The target is N-(5'-phosphoribosyl)anthranilate isomerase from Flavobacteriaceae.

Target sequence: MKLKVCGMKYNPEEVAQLQPDYLGFIFWTPSSRFYDSDSIADVPKNIKKVGVFVDASIEGVFEKIETYELDGVQLHGNESPEFCRTLKEEFIPFRAQSRKKIATNSKEVSTAPDLTKLEIIKVFSIKNDFDFSVLSKYENVCDYFLFDTKGRLPGGNGYIFDWNILTDYPSTKPYFLSGGIGLDEVNSLRSFLDSPASKMCYAIDVNSKFESEPGLKKIQQLKEFKKLLSNNFQLKSDNS

Starting nanobody, numbered sequentially along its chain: EVQLVESGGGLVQAGGSLRLSCVASGIDDSLDFMAWYRQPPGNERDWVATIEDDGIRYADSVKGRFTVSRDNAKNTLYLQMNSLEPEDTATYYCWDEDDQIWGQGTLVTVSS

Predicted complex (target, then binder):
């Protein structure tokens, strides 16, 4: 099981010390967690950097990938299967063109482009029901799904999402589980992860439940979360 | 089934104030992310303000003049608009991220 911590803004370096597998940086101006620093500094290369976008242009996405050296993109808006396909197919030519412009100084020693694969994550919001048939159009144009679980009981009825809706997940594509996950959800999350419903759950994505304010992560609470789920964050192939 | 209904628009003199409301109905969950947008006549829809669970953010053009708030018990989002300028003339829309839906809009006209 992988861990992603999204909404990096004020303390990404401190979060990186916890060795998550992914850090998420939001590039959507309306967000209170909008990442507006000129660079992403002091993040080890073993941690993947994911840019989060909402209905951005292809050009805008590529600009952020290049500026921040992103390893992946999370498409959190109404991006079509065609948008995802275009992003996937145009990334390699875009990367090669950018490196050609750098090499115009003639003294560059590299003779081959660095063709780093871009991970594409498409987000779907899940409430009390979800039509999983919509996923079929995205199967070949993204690497992961992310399920942003938002369905809660109304008003004072409780706010515990029932992840058992994912029992009906019809695909073999790995997904991120997201949406309101904090320390209070650990018992429910552990039950889900021990169930067949989590068969294709690749990663847990956390954000606001671990903050003192938007973009400022509570390091000790994240550390406790990892500790309480330490068995679930072990991969079967990882015997170290 | 989910609907957003804006109200409180109207004609106001420059320097005046209005309070807009957006009532959400048919919702079974909390409103985690809501926003106000506006569409000036003949122009594209522009972002105005966002309210998240614990975060509030404003476009530079309205910062200090507009205040967003919500009442979760009433499923209502508010936009308090002060020191209105003729450039604030627009149809104002609320938007809900969870359902990715828009309201029908409420017209605000600021006369000089």
């Amino acid at each position: 099981m992988k861990l992603k911590v999204c909404g990096m803004k004020y303390n990404p370096e401190e979060v990186a010390q916890l060795q998550p597998d992914y850090l998420g940086f939001i590039f959507w101006t309306p967000s209170s967690r909008f990442y507006d620093s000129d660079s992403i500094a002091d993040v080890p290369k073993n941690i993947k950097k994911v840019g989060v976008f909402v209905d951005a242009s292809i050009e805008g996405v590529f600009e952020k990938i290049e500026t921040y050296e992103l390893d992946g993109v999370q498409l959190h808006g109404n991006e079509s299967p065609e948008f995802c396909r275009t992003l996937k197919e145009e990334f390699i030519p875009f990367r090669a063109q950018s490196r050609k412009k750098i090499a115009t100084n003639s003294k560059e020693v590299s003779t081959a482009p660095d063709l780093t694969k871009l991970e594409i994550i498409k987000v779907f919001s899940i409430k009390n029901d979800f039509d999983f048939s919509v996923l079929s159009k995205y199967e070949n144009v993204c690497d992961y799904f992310l399920f942003d679980t938002k369905g809660r009981l109304p008003g004072g009825n409780g706010y515990i999402f029932d992840w058992n809706i994912l029992t009906d997940y019809p695909s073999t594509k790995p997904y991120f589980l997201s949406g309101g996950i904090g320390l209070d959800e650990v018992n429910s999350l552990r039950s889900f992860l021990d169930s067949p419903a989590s068969k294709m759950c690749y990663a847990i994505d956390v954000n606001s439940k671990f903050e003192s304010e938007p973009g400022l992560k509570k390091i000790q609470q994240l550390k406790e979360f990892k500790k309480l789920l330490s068995n679930n964050f072990q991969l079967k192939s990882d015997n170290s | 089934e989910v609907q957003l209904v804006e109200s409180g628009g109207g004609l106001v003199q420059a320097g005046g104030s209005l309070r807009l409301s957006c009532v959400a109905s048919g919702i079974d969950d909390s409103l985690d992310f809501m926003a106000w947008y506006r569409q000036p006549p003949g122009n594209e829809r522009d972002w105005v303000a966002t309210i998240e669970d614990d975060g509030i953010r404003y476009a530079d053009s309205v910062k200090g003049r507009f205040t967003v708030s919500r009442d979760n018990a009433k499923n209502t989002l508010y936009l308090q608009m002060n020191s209105l300028e003729p450039e604030d003339t627009a149809t104002y829309y609320c938007w809900d991220e969870d359902d990715q839906i828009w309201g029908q809009g409420t017209l605000v006209t600021v006369s000089s």

All structures and binding outcomes here were predicted by a model rather than measured.

The first mutant, F33L, shrank a CDR1 side chain that rested on the target's W28 and P30. It was predicted to bind far worse than the starting design. The model found no reliable placement for it, perhaps because the aromatic ring had helped seat the binder on that loop.

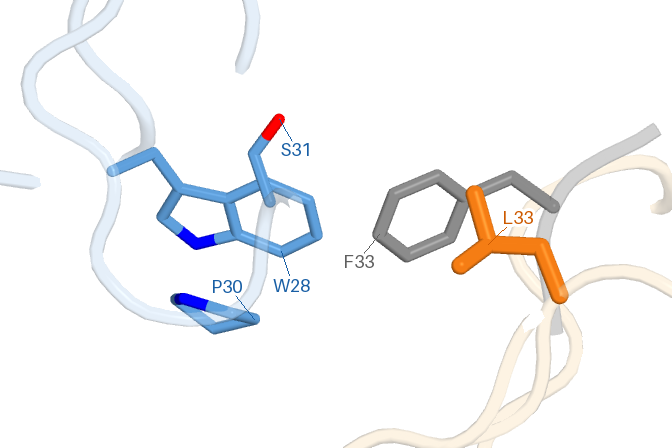
F33L beside target W28, P30 and S31, with the old side chain gray, the new one orange and target residues blue. Each close-up shows one of several predicted models, with close polar atoms joined by dashes; a bond that most other predictions lack is treated as absent in the text.

D28T, D29Y and F33L came next, all in CDR1. D28 had only grazed the target, while D29 formed a salt bridge with target K127. The prediction was a setback from the start. The pose was again uncertain, leaving no contacts to explain it.

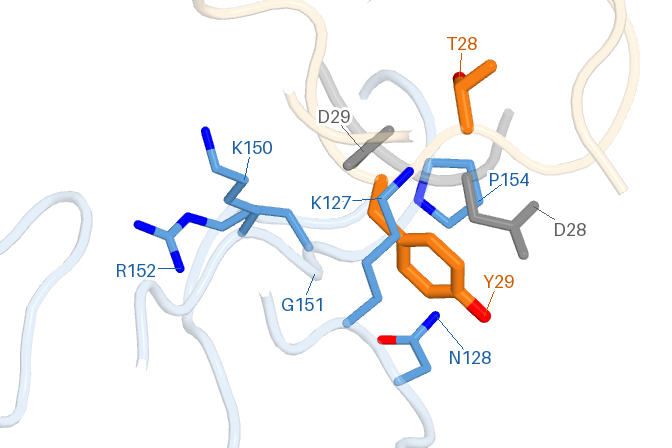
D29Y and D28T overlaid on the earlier pose, near target K127, N128 and R152.

T50Q lengthened a CDR2 threonine that lay against target P30 and hydrogen-bonded to its backbone. Predicted binding fell sharply from the start, with no dependable pose. Glutamine may be too long for such a close fit.

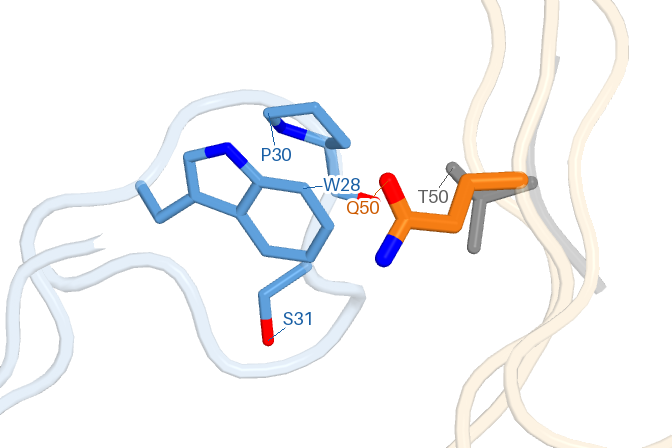
T50Q overlaid on the earlier pose, near target W28, P30 and S31.

Another mutant combined D29Y, S30V, F33L and Q100K. S30 had no steady contact, and Q100, in CDR3, hydrogen-bonded to target N78. This variant was predicted to bind far better than the start and became the best design so far. K100 lay along target H76, G77 and N78, with hydrogen bonds to H76, N78 and S125. Y29 covered target K127, G151 and R152, and L33 still touched target W28. Since D29Y and F33L had already appeared in a losing mutant, the lysine's reach is a plausible explanation, though it was not isolated.

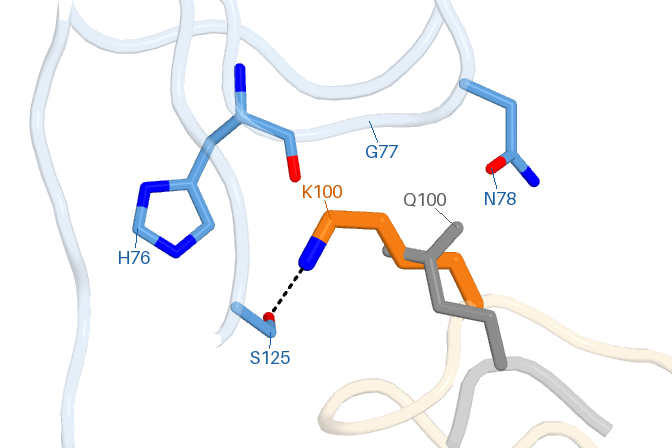
Q100K beside target H76, G77, N78 and S125.

On that background, D32S, E52R, D54E and K100D rearranged the charges. D32 had no steady partner, but E52 and D54 in CDR2 both paired with target R33, and K100 held the target's H76 loop. The result was a large predicted setback. No reliable pose emerged, and the charge reversals at 52 and 100 are the likeliest causes.

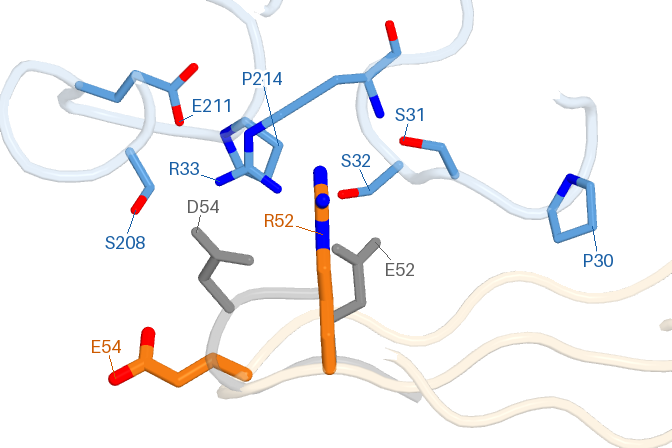
E52R and D54E overlaid on the earlier pose, near target S32, R33 and E211.

Y29F, V30P, D99N and K100Q altered two partners of target K127 (Y29 and the salt-bridging D99), a valine brushing target R152, and the lysine. Predicted binding went steeply downward. N99 made only a hydrogen bond to K127, and Q100 lacked the contacts with target H76 and S125, so CDR3 probably lost some grip.

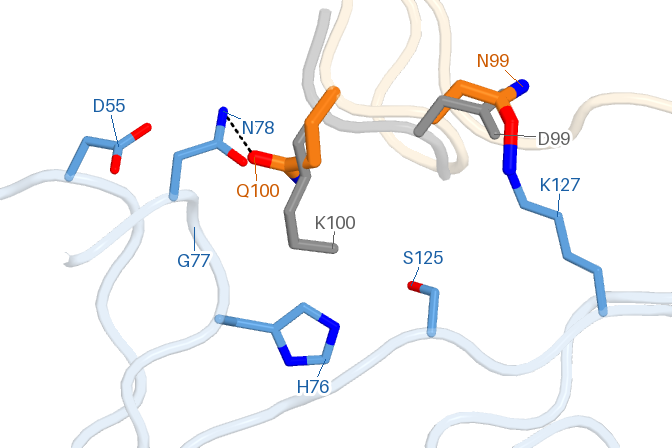
K100Q and D99N beside target H76, N78, S125 and K127.

E97Q alone neutralized a CDR3 glutamate that touched target W28 and hydrogen-bonded to target H76. The mutant was predicted to bind better and was carried forward. Q97 contacted target W28 and V54 and bonded to the H76 backbone, while the binder's K100 gave up its own bond there. A neutral amide probably suits this partly greasy spot better than a charge.

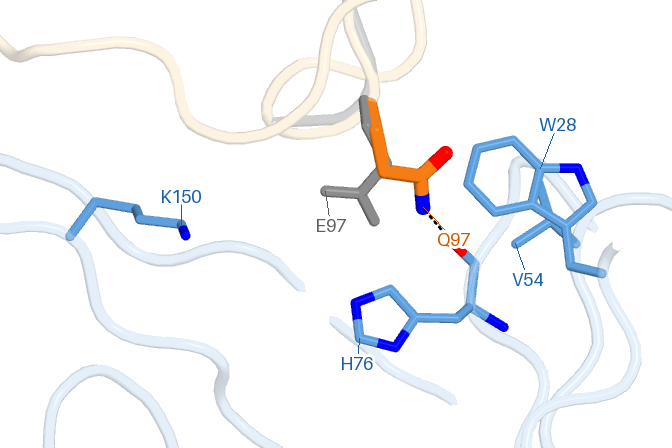
E97Q beside target W28, V54, H76 and K150.

D54W replaced the aspartate that paired with target R33, touched P214 and sat near the negatively charged E211. It was a major setback in the prediction. Tryptophan lay against target S208 and P214, but that packing and the relief from repulsion apparently could not repay the lost salt bridge.

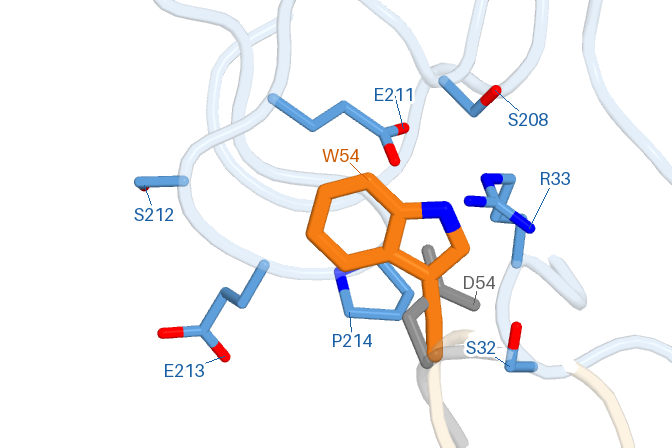
D54W beside target R33, S208, E211 and P214.

D28Y, D54E and K100N followed. By now D28 formed a salt bridge with target R152, while D54 and K100 still held target R33 and the H76 loop. Modelled binding dropped a long way. Both salt bridges vanished, and N100 touched only target N78. E54 kept its charge yet missed R33, suggesting that length matters there too.

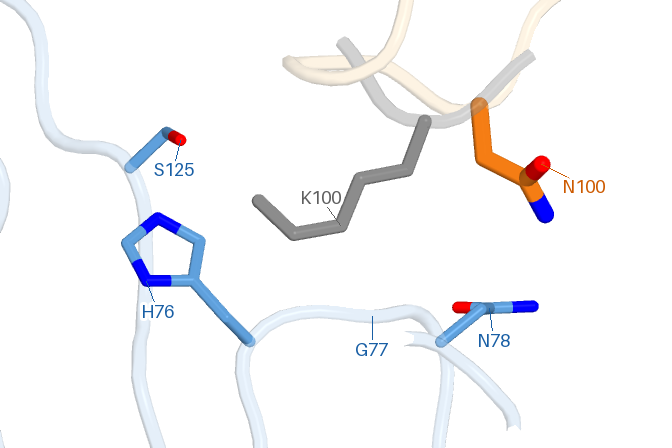
K100N beside target H76, G77, N78 and S125.

Q97M removed the amide that touched target W28 and V54 and bonded to the H76 backbone. This variant was predicted to bind far worse. Methionine contacted V54 and H76 but lost W28 and the hydrogen bond, so hydrophobicity alone seems insufficient here.

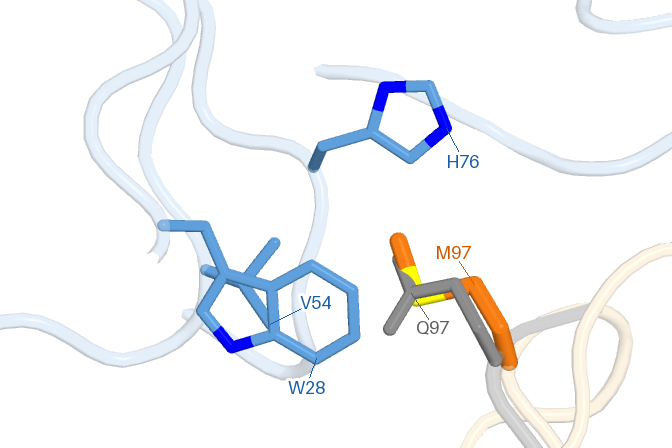
Q97M beside target W28, V54 and H76.

Y29D, L31F, D54G and D99E changed both partners of target K127, a leucine with no steady contact, and a partner of target R33. Together they were a predicted setback. E99 kept its salt bridge, but D29 and F31 made no lasting contact and G54 merely grazed target P214. Losing the tyrosine's packing and the bridge to R33 probably contributed.

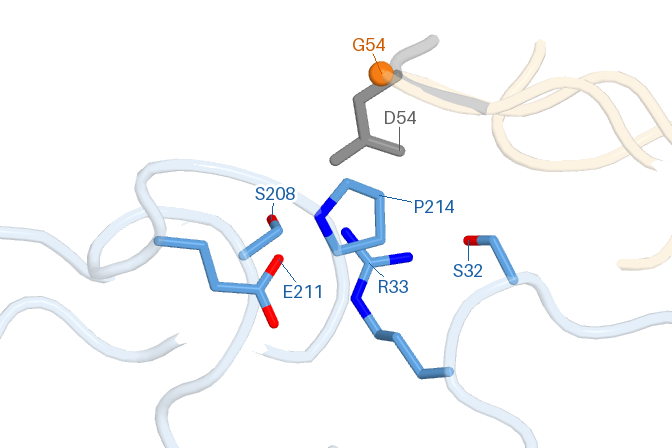
D54G beside target R33, E211 and P214.

D28N, Y29M and L31F in CDR1 came with R57F in CDR2. D28 and Y29 had engaged target R152 and K127, while R57 bonded to the backbone of target T29 and leaned on S32. Predicted binding fell heavily, and the binder could not be placed with confidence. One possible factor is that a phenylalanine side chain cannot donate that hydrogen bond.

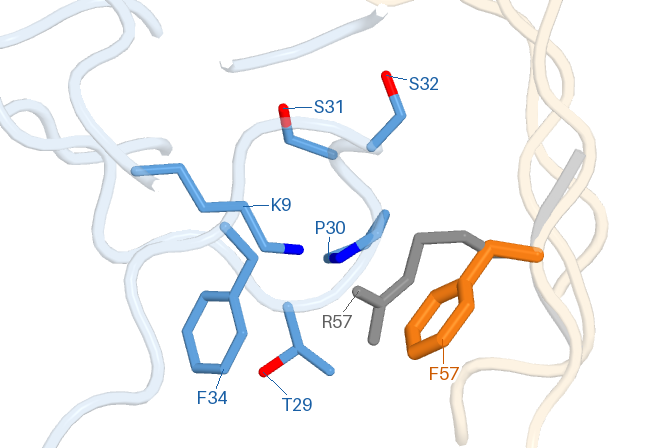
R57F overlaid on the earlier pose, near target T29, S31 and S32.

D28T, G55T, Q97N and K100L altered the partner of target R152, a glycine without steady contacts, and both residues against target H76. The mutant was predicted to bind much worse. T55 gained packing on target S32 and P214, but the binder's D54 lost its salt bridge. N97 no longer reached target V54 or H76, and L100 could not bond to target S125. These losses likely outweighed the new packing.

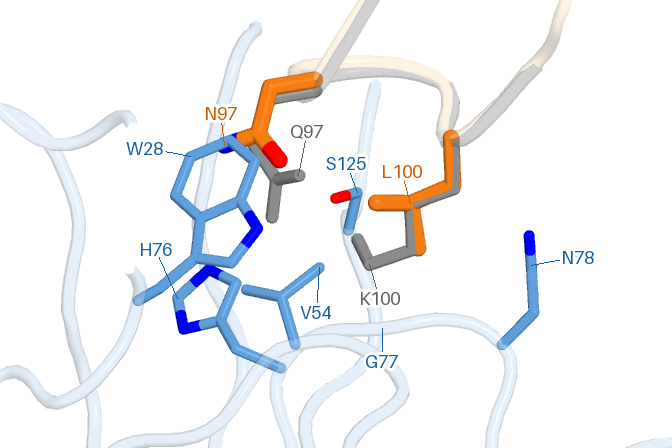
K100L and Q97N beside target W28, V54, H76 and S125.

D28T returned with L31P and R57K, changing the bridge to target R152, the uninvolved leucine, and the arginine on target T29 and S32. This was a predicted improvement and became the best design so far. K57 bonded to the backbones of target T29 and S31. T28 gave up the bridge, but Y29 spread onto target K150 and G151, and V30 made a backbone hydrogen bond with R152. Proline may have helped shape CDR1, though no single mutation can take the credit.

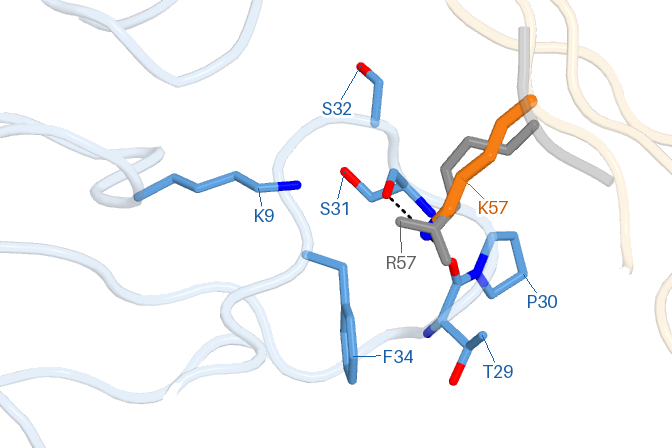
R57K beside target T29, S31 and S32.

K57R, Q97N, D99N and K100L then swapped that lysine and three CDR3 residues holding target H76, S125 and K127. Predicted binding moved downward. R57 kept both backbone bonds, which points to CDR3 as the likelier cause: N97 lost its bond to H76, L100 lacked the one to S125, and N99 traded a salt bridge for a hydrogen bond.

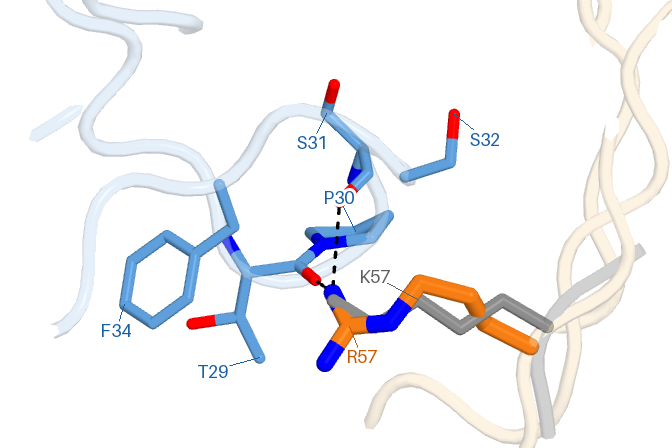
K57R beside target T29, S31 and S32.

T50V, W95M and Q97W changed the threonine on target P30 and two CDR3 residues against target W28. For this variant, computed binding was far worse. V50 and W97 still packed against the target but lacked the hydrogen bonds to its backbone, and M95 made no steady contact. Bulk at 97 apparently could not compensate.

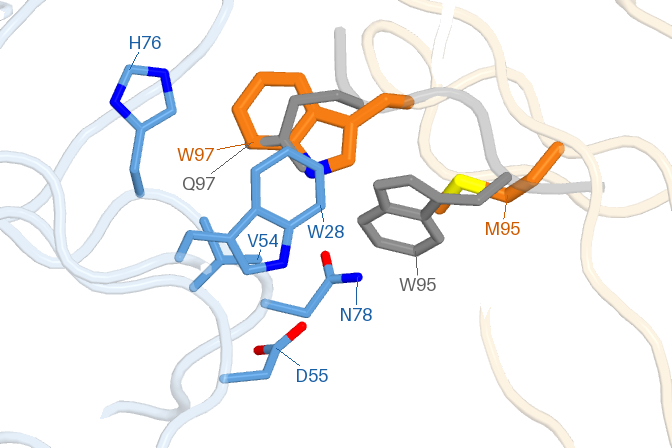
Q97W and W95M beside target W28, V54 and H76.

L33Q, T50S and W95L altered two hydrophobic partners of target W28 and the threonine on target P30. The prediction was a large setback, with no trustworthy pose. Thinning the nonpolar cover around that loop may have unseated the binder.

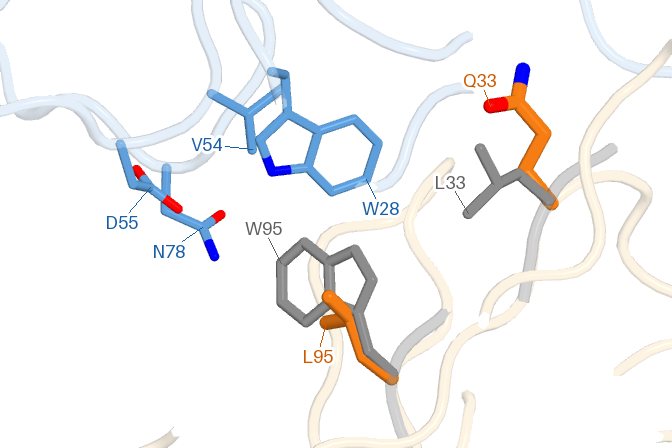
W95L and L33Q overlaid on the earlier pose, near target W28 and V54.

The best design overall carried D28T, D29Y, S30V, L31P, F33L, R57K, E97Q and Q100K, and was predicted to bind far better than the start.

Final sequence: EVQLVESGGGLVQAGGSLRLSCVASGITYVPDLMAWYRQPPGNERDWVATIEDDGIKYADSVKGRFTVSRDNAKNTLYLQMNSLEPEDTATYYCWDQDDKIWGQGTLVTVSS

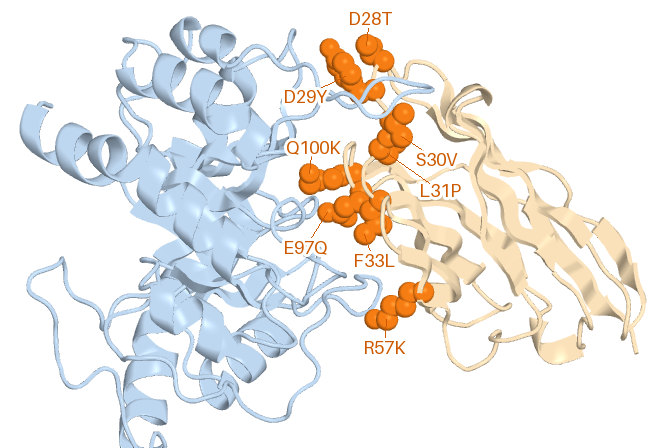
The final complex, with the target pale blue, the binder pale orange and side chains that differ from the start as orange spheres.

The predictions favor a binder that surrounds target W28 and P30 with nonpolar surface, here from L33, W47 and W95, plus a threonine at 50 that both packs and hydrogen-bonds. In CDR3 they favor a neutral glutamine at 97 for the target's H76 backbone, a long lysine at 100 reaching target S125, and acids at 98 and 99 facing target K150 and K127. The preferred CDR2 offers E52 and D54 to target R33 and a hydrogen bond donor at 57, while CDR1 lays a tyrosine at 29 across target K127 and the K150 loop.

Single mutations support the choices at 50, 54 and 97 most directly, and the rest are inferred from contacts and combined changes. The predictions argue against reversing interface charges, shortening the side chains at 97 and 100, and trading a salt bridge or hydrogen bond for hydrophobic bulk.